A nanobody against the helices of an ANTAR domain

An arginine stood out on the helical face of this target, an ANTAR domain-containing protein from Actinosynnema. Its side chain offered both a positive tip for salt bridges and a long stem to pack against. All binding outcomes here were predictions drawn from modelled structures of the complex, and nothing was measured.

Target sequence: MSSDQQHPTTDEQALRQELAEAQATLRQLRSAMPTNRLIGVATGIIAERLRVTPERALDTLVRASQNDNRKLRDVAMDVVNEHRGLTTLDG

Starting nanobody, numbered sequentially along the chain: QVQLVESGGGLVQSGDSLRLSCTASGRSVSGFIMGWYRQAPGKRRELVADIDSRGNTRYADSVKGRFTISRDNTKDTVYLQMNSLKPEDTAVYYCNALDTRNFPEYWGKGTQVTVSS

Computed backbone of the complex, before any changes:
């Protein structure tokens, strides 16, 4: 049998590296977004997910910010990143 | 994951009081925002009250001064004391739990509260 096929683990590792680099770039671009725009995007995501009005979705984000003692921008950033499947690997 | 079980609903007369309880199981909800929502026939589900993990509360204008929300994190339970009930308080009351880190939301099955005039 001819052809020394590429080892599957090497191809998988290269693809994982490209994905990680693309995700890092998207996070960098999102971190440059003006705060009000980022909050608006996050509000839209939460409104759809919870099936509530945008006003109530924004209220939910504000309550989460207060509950967790986090800046609203950071709460919104996490929502946007997780919605697009840019979940950081824990551990 | 998290199951929420409400109790304490029923049929009462205008001016009466009821106390609703909601107990969470599956995992601790001490870090969650816990709340009560209600839905009357033909109306949208609305917030009645919520309480955050640090004990800060808020209320719908229609229930301020009559309803009190509280929580006991050692029992993973949230309460709604409903005083001076009015016929317009008639609704199914739903317990809600929101994990604010990644926003999974859990709902109870609801308990009926009916206030006769």

That arginine was Arg63. The binder surrounded it with Ile33 from CDR1 and Asp50, Asp52 and Arg58 from CDR2. One helical turn away, target Asn67 hydrogen-bonded to binder Gly31, Ser53 and Thr100, while Phe103 of CDR3 lay in a largely nonpolar patch. Each design carried substitutions in the parent, the best binder up to that point.

Arg54→His, in CDR2, underperformed in silico. The arginine had only grazed target Gln66, Asn67 and Asn69, whereas histidine hydrogen-bonded to the backbone of Asn67. The contacts did not explain why a design with an added bond ranked lower.

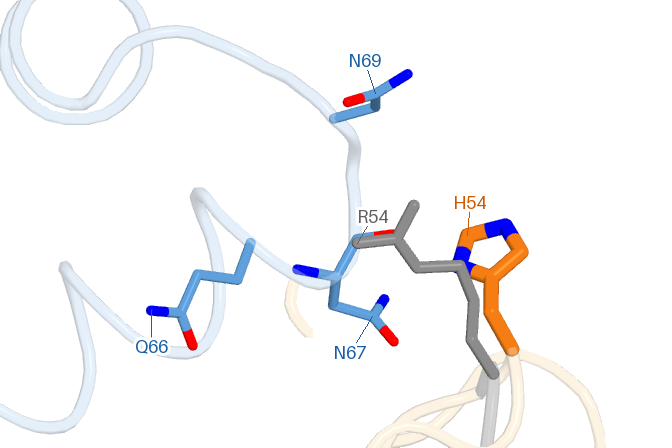
Arg54→His beside Gln66, Asn67 and Asn69, with the old side chain gray, the new one orange and target residues blue. Dashes in these pictures mark polar contacts in a single prediction; the text follows the consensus of the predictions, so the two can differ.

With Ile51→Asp, the modelled interface deteriorated. This CDR2 isoleucine had little contact with target Arg63, yet the variant could not be placed on the target with confidence. Isoleucine here usually faces the nanobody's core, so a charge may have unsettled the loop.

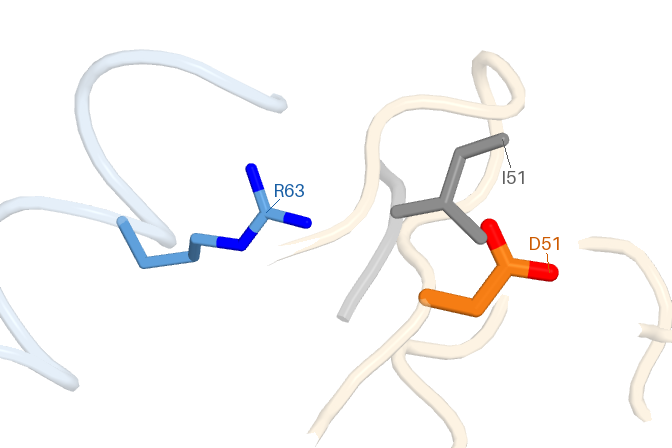
Ile51→Asp with target Arg63.

Ser53→Pro/Arg58→Ser ranked lower and gave no reliable binding mode. In the parent, Ser53 hydrogen-bonded to target Asn67, and Arg58 formed a salt bridge with target Asp59 while packing against Arg63. Proline lacks both a hydroxyl and a backbone NH, and serine is short and uncharged, so either CDR2 substitution could have been responsible.

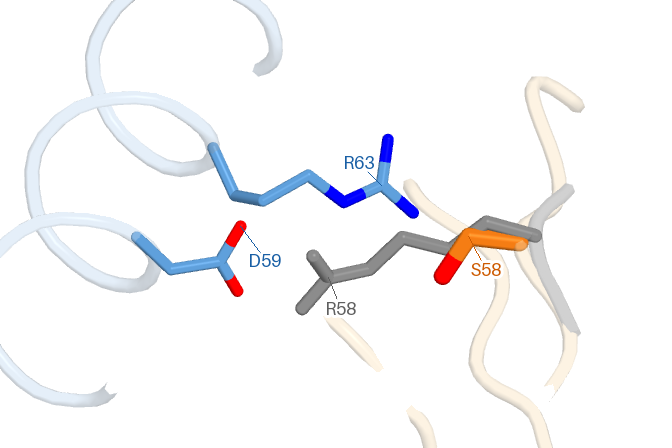
Arg58→Ser near target Asp59 and Arg63, with the variant laid onto the parent's pose.

Phe103→Lys was predicted to bind more weakly. The ring had nestled among target Ile46, Thr60, Leu61, Ala64, Val75 and Val79, and with lysine the placement of the binder became uncertain. Burying a charge among such groups is costly, and the patch probably needed the broad nonpolar surface of the ring.

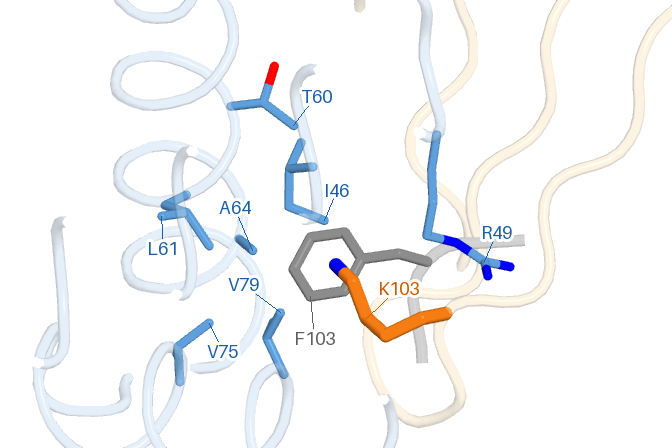
Phe103→Lys among target Ile46, Arg49, Thr60, Leu61, Ala64, Val75 and Val79.

Arg58→Lys also underperformed in silico. Lysine kept the charge but made no lasting contact with the target, and binder Asp52 lost its salt bridge to Arg63 as well. Arginine's flat guanidinium group can stack against another arginine despite their like charges, which may be why it could engage both Asp59 and Arg63 of the target.

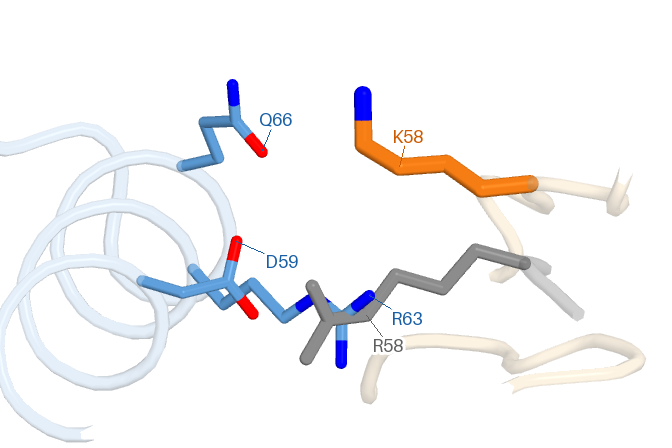
Arg58→Lys with target Asp59, Arg63 and Gln66.

Ile33→Val/Asp50→Ser ranked far lower, with no dependable model of the complex. Ile33 had packed against target Arg63 and Asn67, and Asp50 had paired with the charge of Arg63. The design trimmed nonpolar surface and removed a counter-charge at once, so the share of each in the loss was unknown.

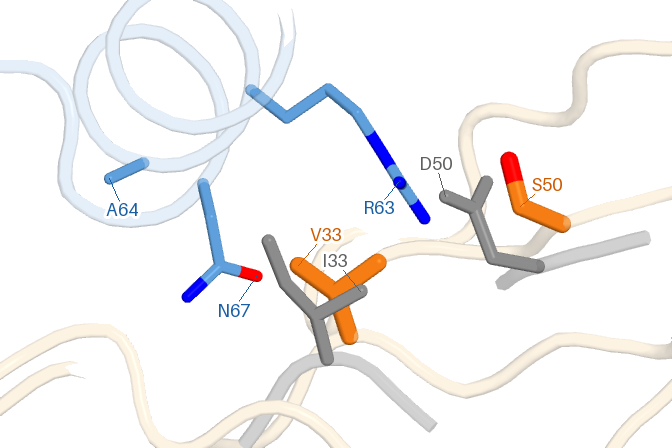
Ile33→Val/Asp50→Ser facing target Arg63, Ala64 and Asn67.

For Leu98→Ser, in CDR3, the prediction was weaker binding. Leucine had rested against target Thr60, and the serine variant found no convincing orientation. A small polar side chain presumably could not cover the same surface.

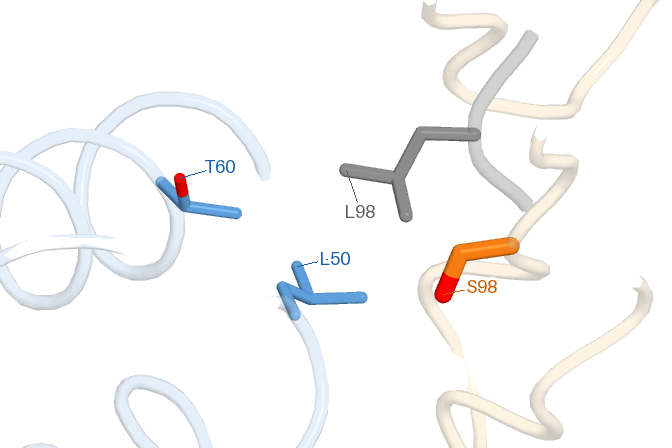
Leu98→Ser near target Leu50 and Thr60.

Arg54→Asn/Asn102→Leu outperformed the parent in silico. Asn54 replaced arginine's glancing contacts with a hydrogen bond to the backbone of target Asn67. In CDR3, Asn102 had merely brushed target Arg49, whereas Leu102 made a backbone hydrogen bond to it and packed against target Glu82. Histidine at 54 had also bonded to that backbone without benefit, but neither new substitution was tested alone, so credit could not be assigned. Both were carried forward.

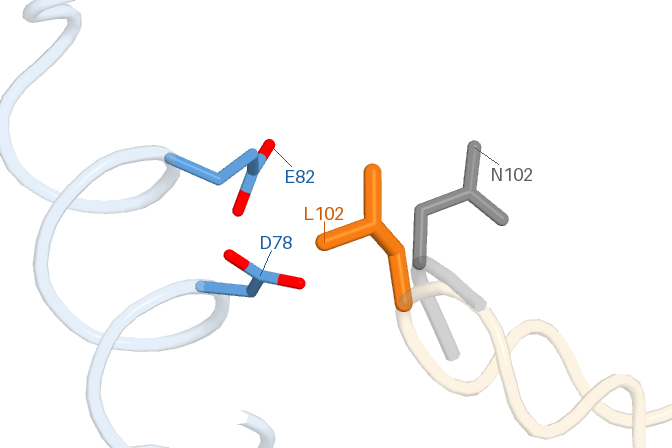
Asn102→Leu with target Asp78 and Glu82.

Asp52→Tyr ranked lower. The aspartate had formed a salt bridge with target Arg63 and packed on Asn67. Tyrosine packed against both, added packing and a hydrogen bond with Gln66, and came with firmer contact between binder Leu98 and target Thr60. The salt bridge and the Asn54 hydrogen bond disappeared. The ring may have been too bulky, though the contacts left the cause open.

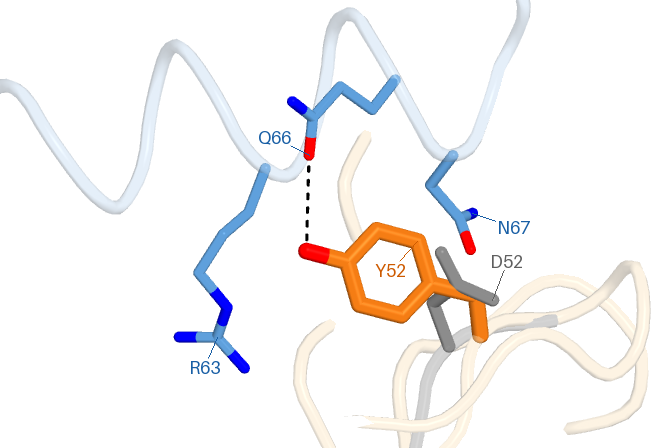
Asp52→Tyr against target Arg63, Gln66 and Asn67.

Asp52→Leu was predicted to bind more tightly, and became the parent. Like tyrosine, leucine packed against target Arg63, Gln66 and Asn67 while giving up the salt bridge and the Asn54 hydrogen bond. The bond from binder Leu102 to target Arg49 also dropped out. Since those losses were compatible with a gain, the likely difference was fit: a medium-sized aliphatic group suited the stems of these polar residues, while binder Asp50 still supplied a counter-charge.

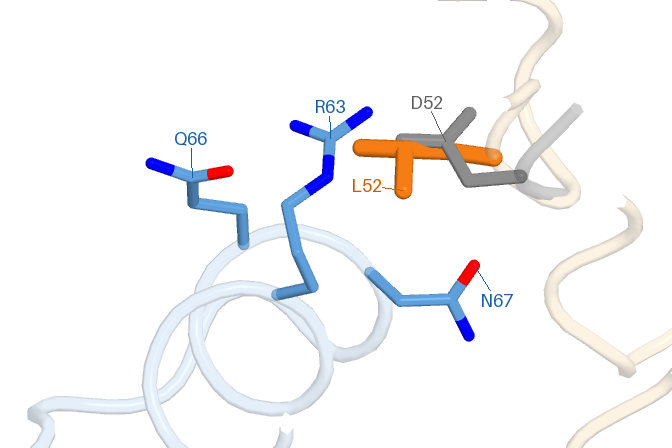
Asp52→Leu against target Arg63, Gln66 and Asn67.

Asn96→Asp left the ranking essentially unchanged and was not kept. Both side chains, at the base of CDR3, only skimmed target Arg56, although the Leu102 backbone bond to target Arg49 reappeared. Placing an acid near an arginine had not been enough to make a salt bridge.

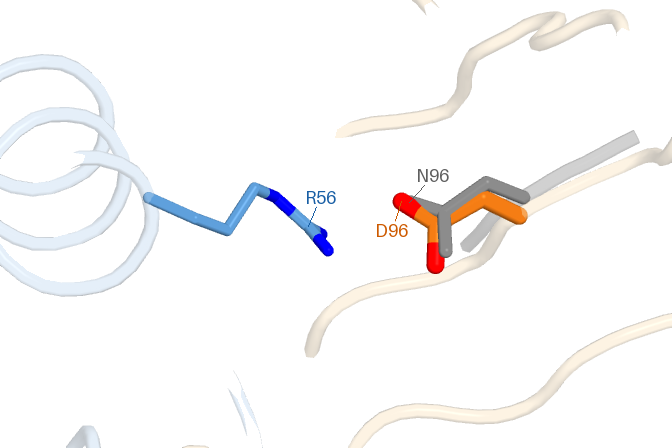
Asn96→Asp near target Arg56.

With Arg58→Asn, the modelled interface deteriorated sharply. The salt bridge to target Asp59 vanished, and packing against Arg63 dwindled to a faint touch. Together with the lysine result, this suggested that the position needed arginine's reach and shape as well as its charge.

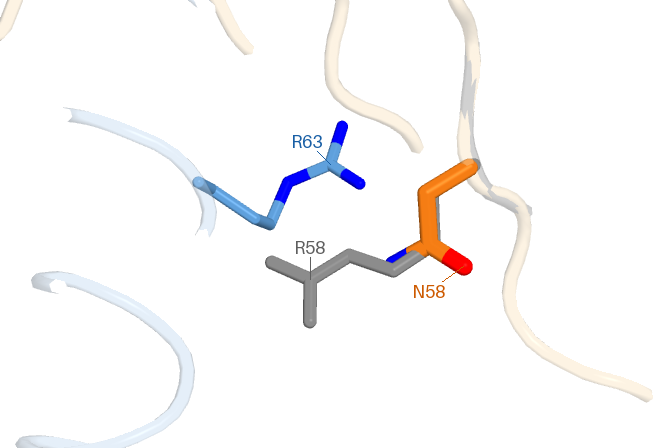
Arg58→Asn near target Arg63, with the parent laid onto the new pose.

Pro104→Thr ranked higher and was carried forward. Neither residue made a persistent contact with the target, and binder Leu102 lost its packing on target Glu82, so the contacts offered no explanation. Removing proline's backbone constraint may have let CDR3 settle more easily around the neighbouring Phe103.

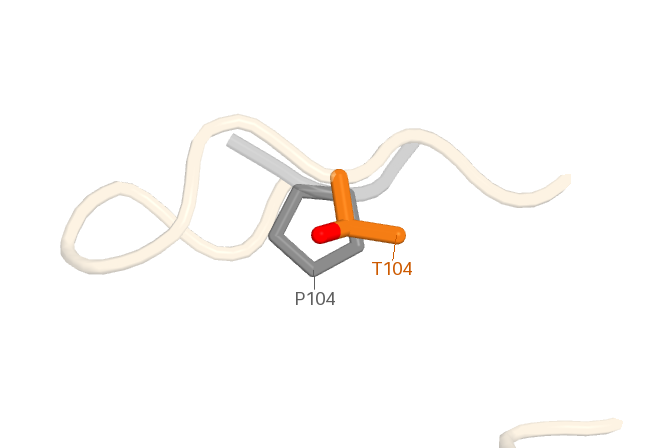
Pro104→Thr, with no target residue close enough to be drawn.

Ile33→Asn was predicted to bind much more weakly. Asparagine still touched target Asn67 but no longer packed on Arg63. Two other hydrogen bonds went too, from the binder's Gly31 backbone to Asn67 and from binder Thr100 to target Asp68. Isoleucine's nonpolar bulk appeared to help seat both CDR1 and CDR3.

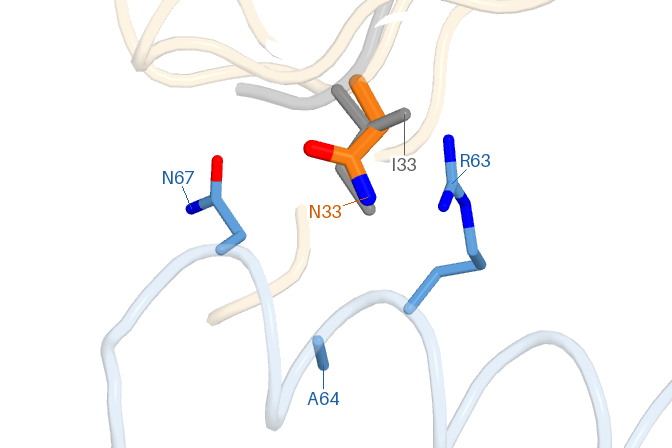
Ile33→Asn with target Arg63, Ala64 and Asn67.

Phe32→Tyr/Leu102→Arg performed about as well as the parent in silico and was set aside. Either ring at CDR1 position 32 only grazed target Asn67. Arg102 made the same backbone hydrogen bond to target Arg49 as leucine did in this parent, consistent with a contact that depended little on the side chain.

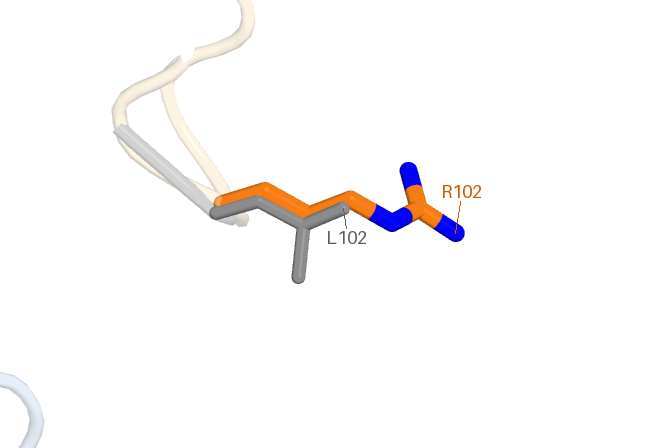
Leu102→Arg, with no target residue near enough to appear.

Thr57→His made no appreciable difference to predicted binding, so threonine stayed. Both residues had only marginal contact with target Arg63. This CDR2 position seemed tolerant, even though it directly adjoined the demanding Arg58.

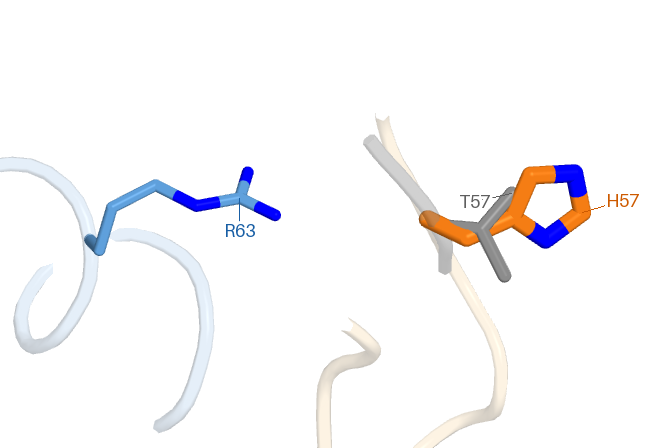
Thr57→His near target Arg63.

Leu52→Pro/Glu105→Arg underperformed in silico. Proline retained packing on target Arg63 and Asn67 but lost Gln66. Glu105 of CDR3, which in this parent formed a salt bridge with target Arg56, gave way to an arginine that only brushed target Leu50 and Thr60. Binder framework residue Tyr37 also lost its hydrogen bond to Arg56, although binder Asn56 gained a backbone bond to Arg63. Charge reversal and reduced packing were both plausible causes.

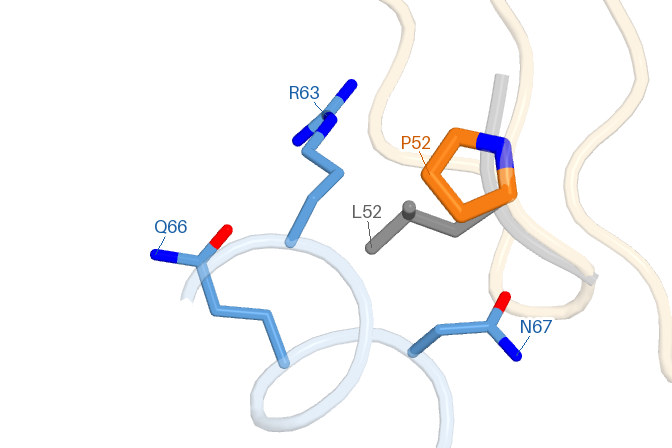
Leu52→Pro with target Arg63, Gln66 and Asn67.

Phe32→Tyr on its own ranked level with the parent and was not adopted. The added hydroxyl left the slight contact with target Asn67 as it was. This implied that Leu102→Arg had been roughly neutral too in the earlier pair.

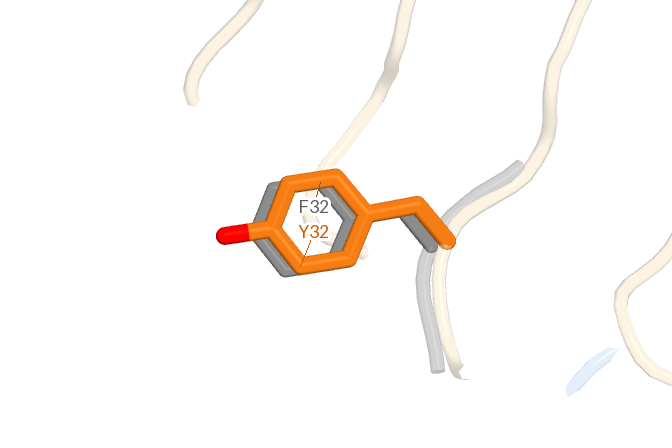
Phe32→Tyr, with no target residue within drawing range.

Ile33→Phe/Leu52→Asp was predicted to bind more weakly. Phenylalanine packed on target Arg63 and Asn67 as isoleucine had. The restored aspartate hydrogen-bonded to target Gln66 and touched Asn67, but it neither packed on Arg63 nor recovered its old salt bridge. The result agreed with the earlier preference for leucine at 52, so it could not show whether phenylalanine was tolerated at 33.

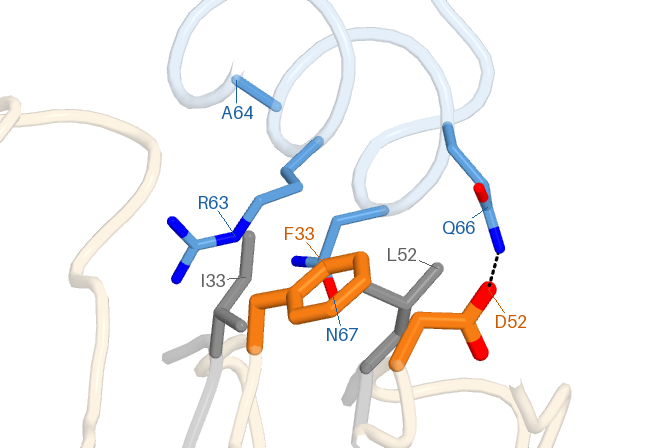
Ile33→Phe/Leu52→Asp facing target Arg63, Ala64, Gln66 and Asn67.

The best design overall carried Asp52→Leu/Arg54→Asn/Asn102→Leu/Pro104→Thr. It ranked far higher than the starting nanobody, and its interface was predicted with confidence.

Final nanobody: QVQLVESGGGLVQSGDSLRLSCTASGRSVSGFIMGWYRQAPGKRRELVADILSNGNTRYADSVKGRFTISRDNTKDTVYLQMNSLKPEDTAVYYCNALDTRLFTEYWGKGTQVTVSS

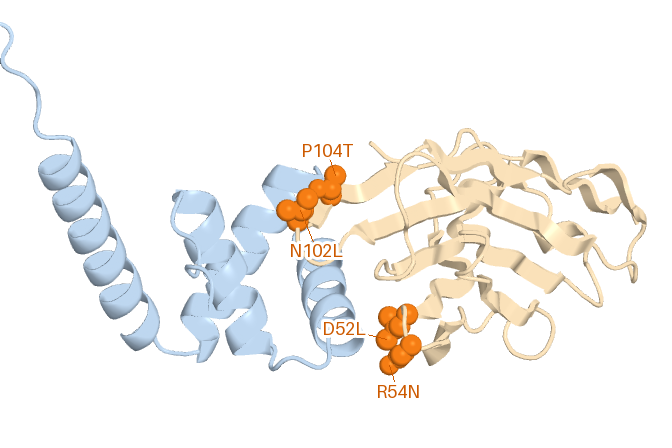
The whole final complex, with the target pale blue, the binder pale orange and side chains that differ from the start as orange spheres.

The predictions favored a binder that enclosed target Arg63 and Asn67 with nonpolar side chains, isoleucine at 33 and leucine at 52, while Arg58 reached across to target Asp59. They also favored Phe103 in the hydrophobic patch, Leu98 against target Thr60, and threonine over proline at 104. The best model kept Asp50 paired with target Arg63, Glu105 and Tyr37 on target Arg56, Gly31 and Ser53 bonded to target Asn67, and Thr100 bonded to target Asp68, though none of these was changed alone. Binder positions 32, 57, 96 and probably 102 accepted the alternatives tried with little effect.

The changes to avoid, by these predictions, were charge at binder positions 51 or 103, small polar residues at 33 or 98, tyrosine at 52, histidine at 54, and replacement of Arg58, even by lysine. Well-fitted packing around the target's polar side chains appeared to matter more than simply adding hydrogen bonds.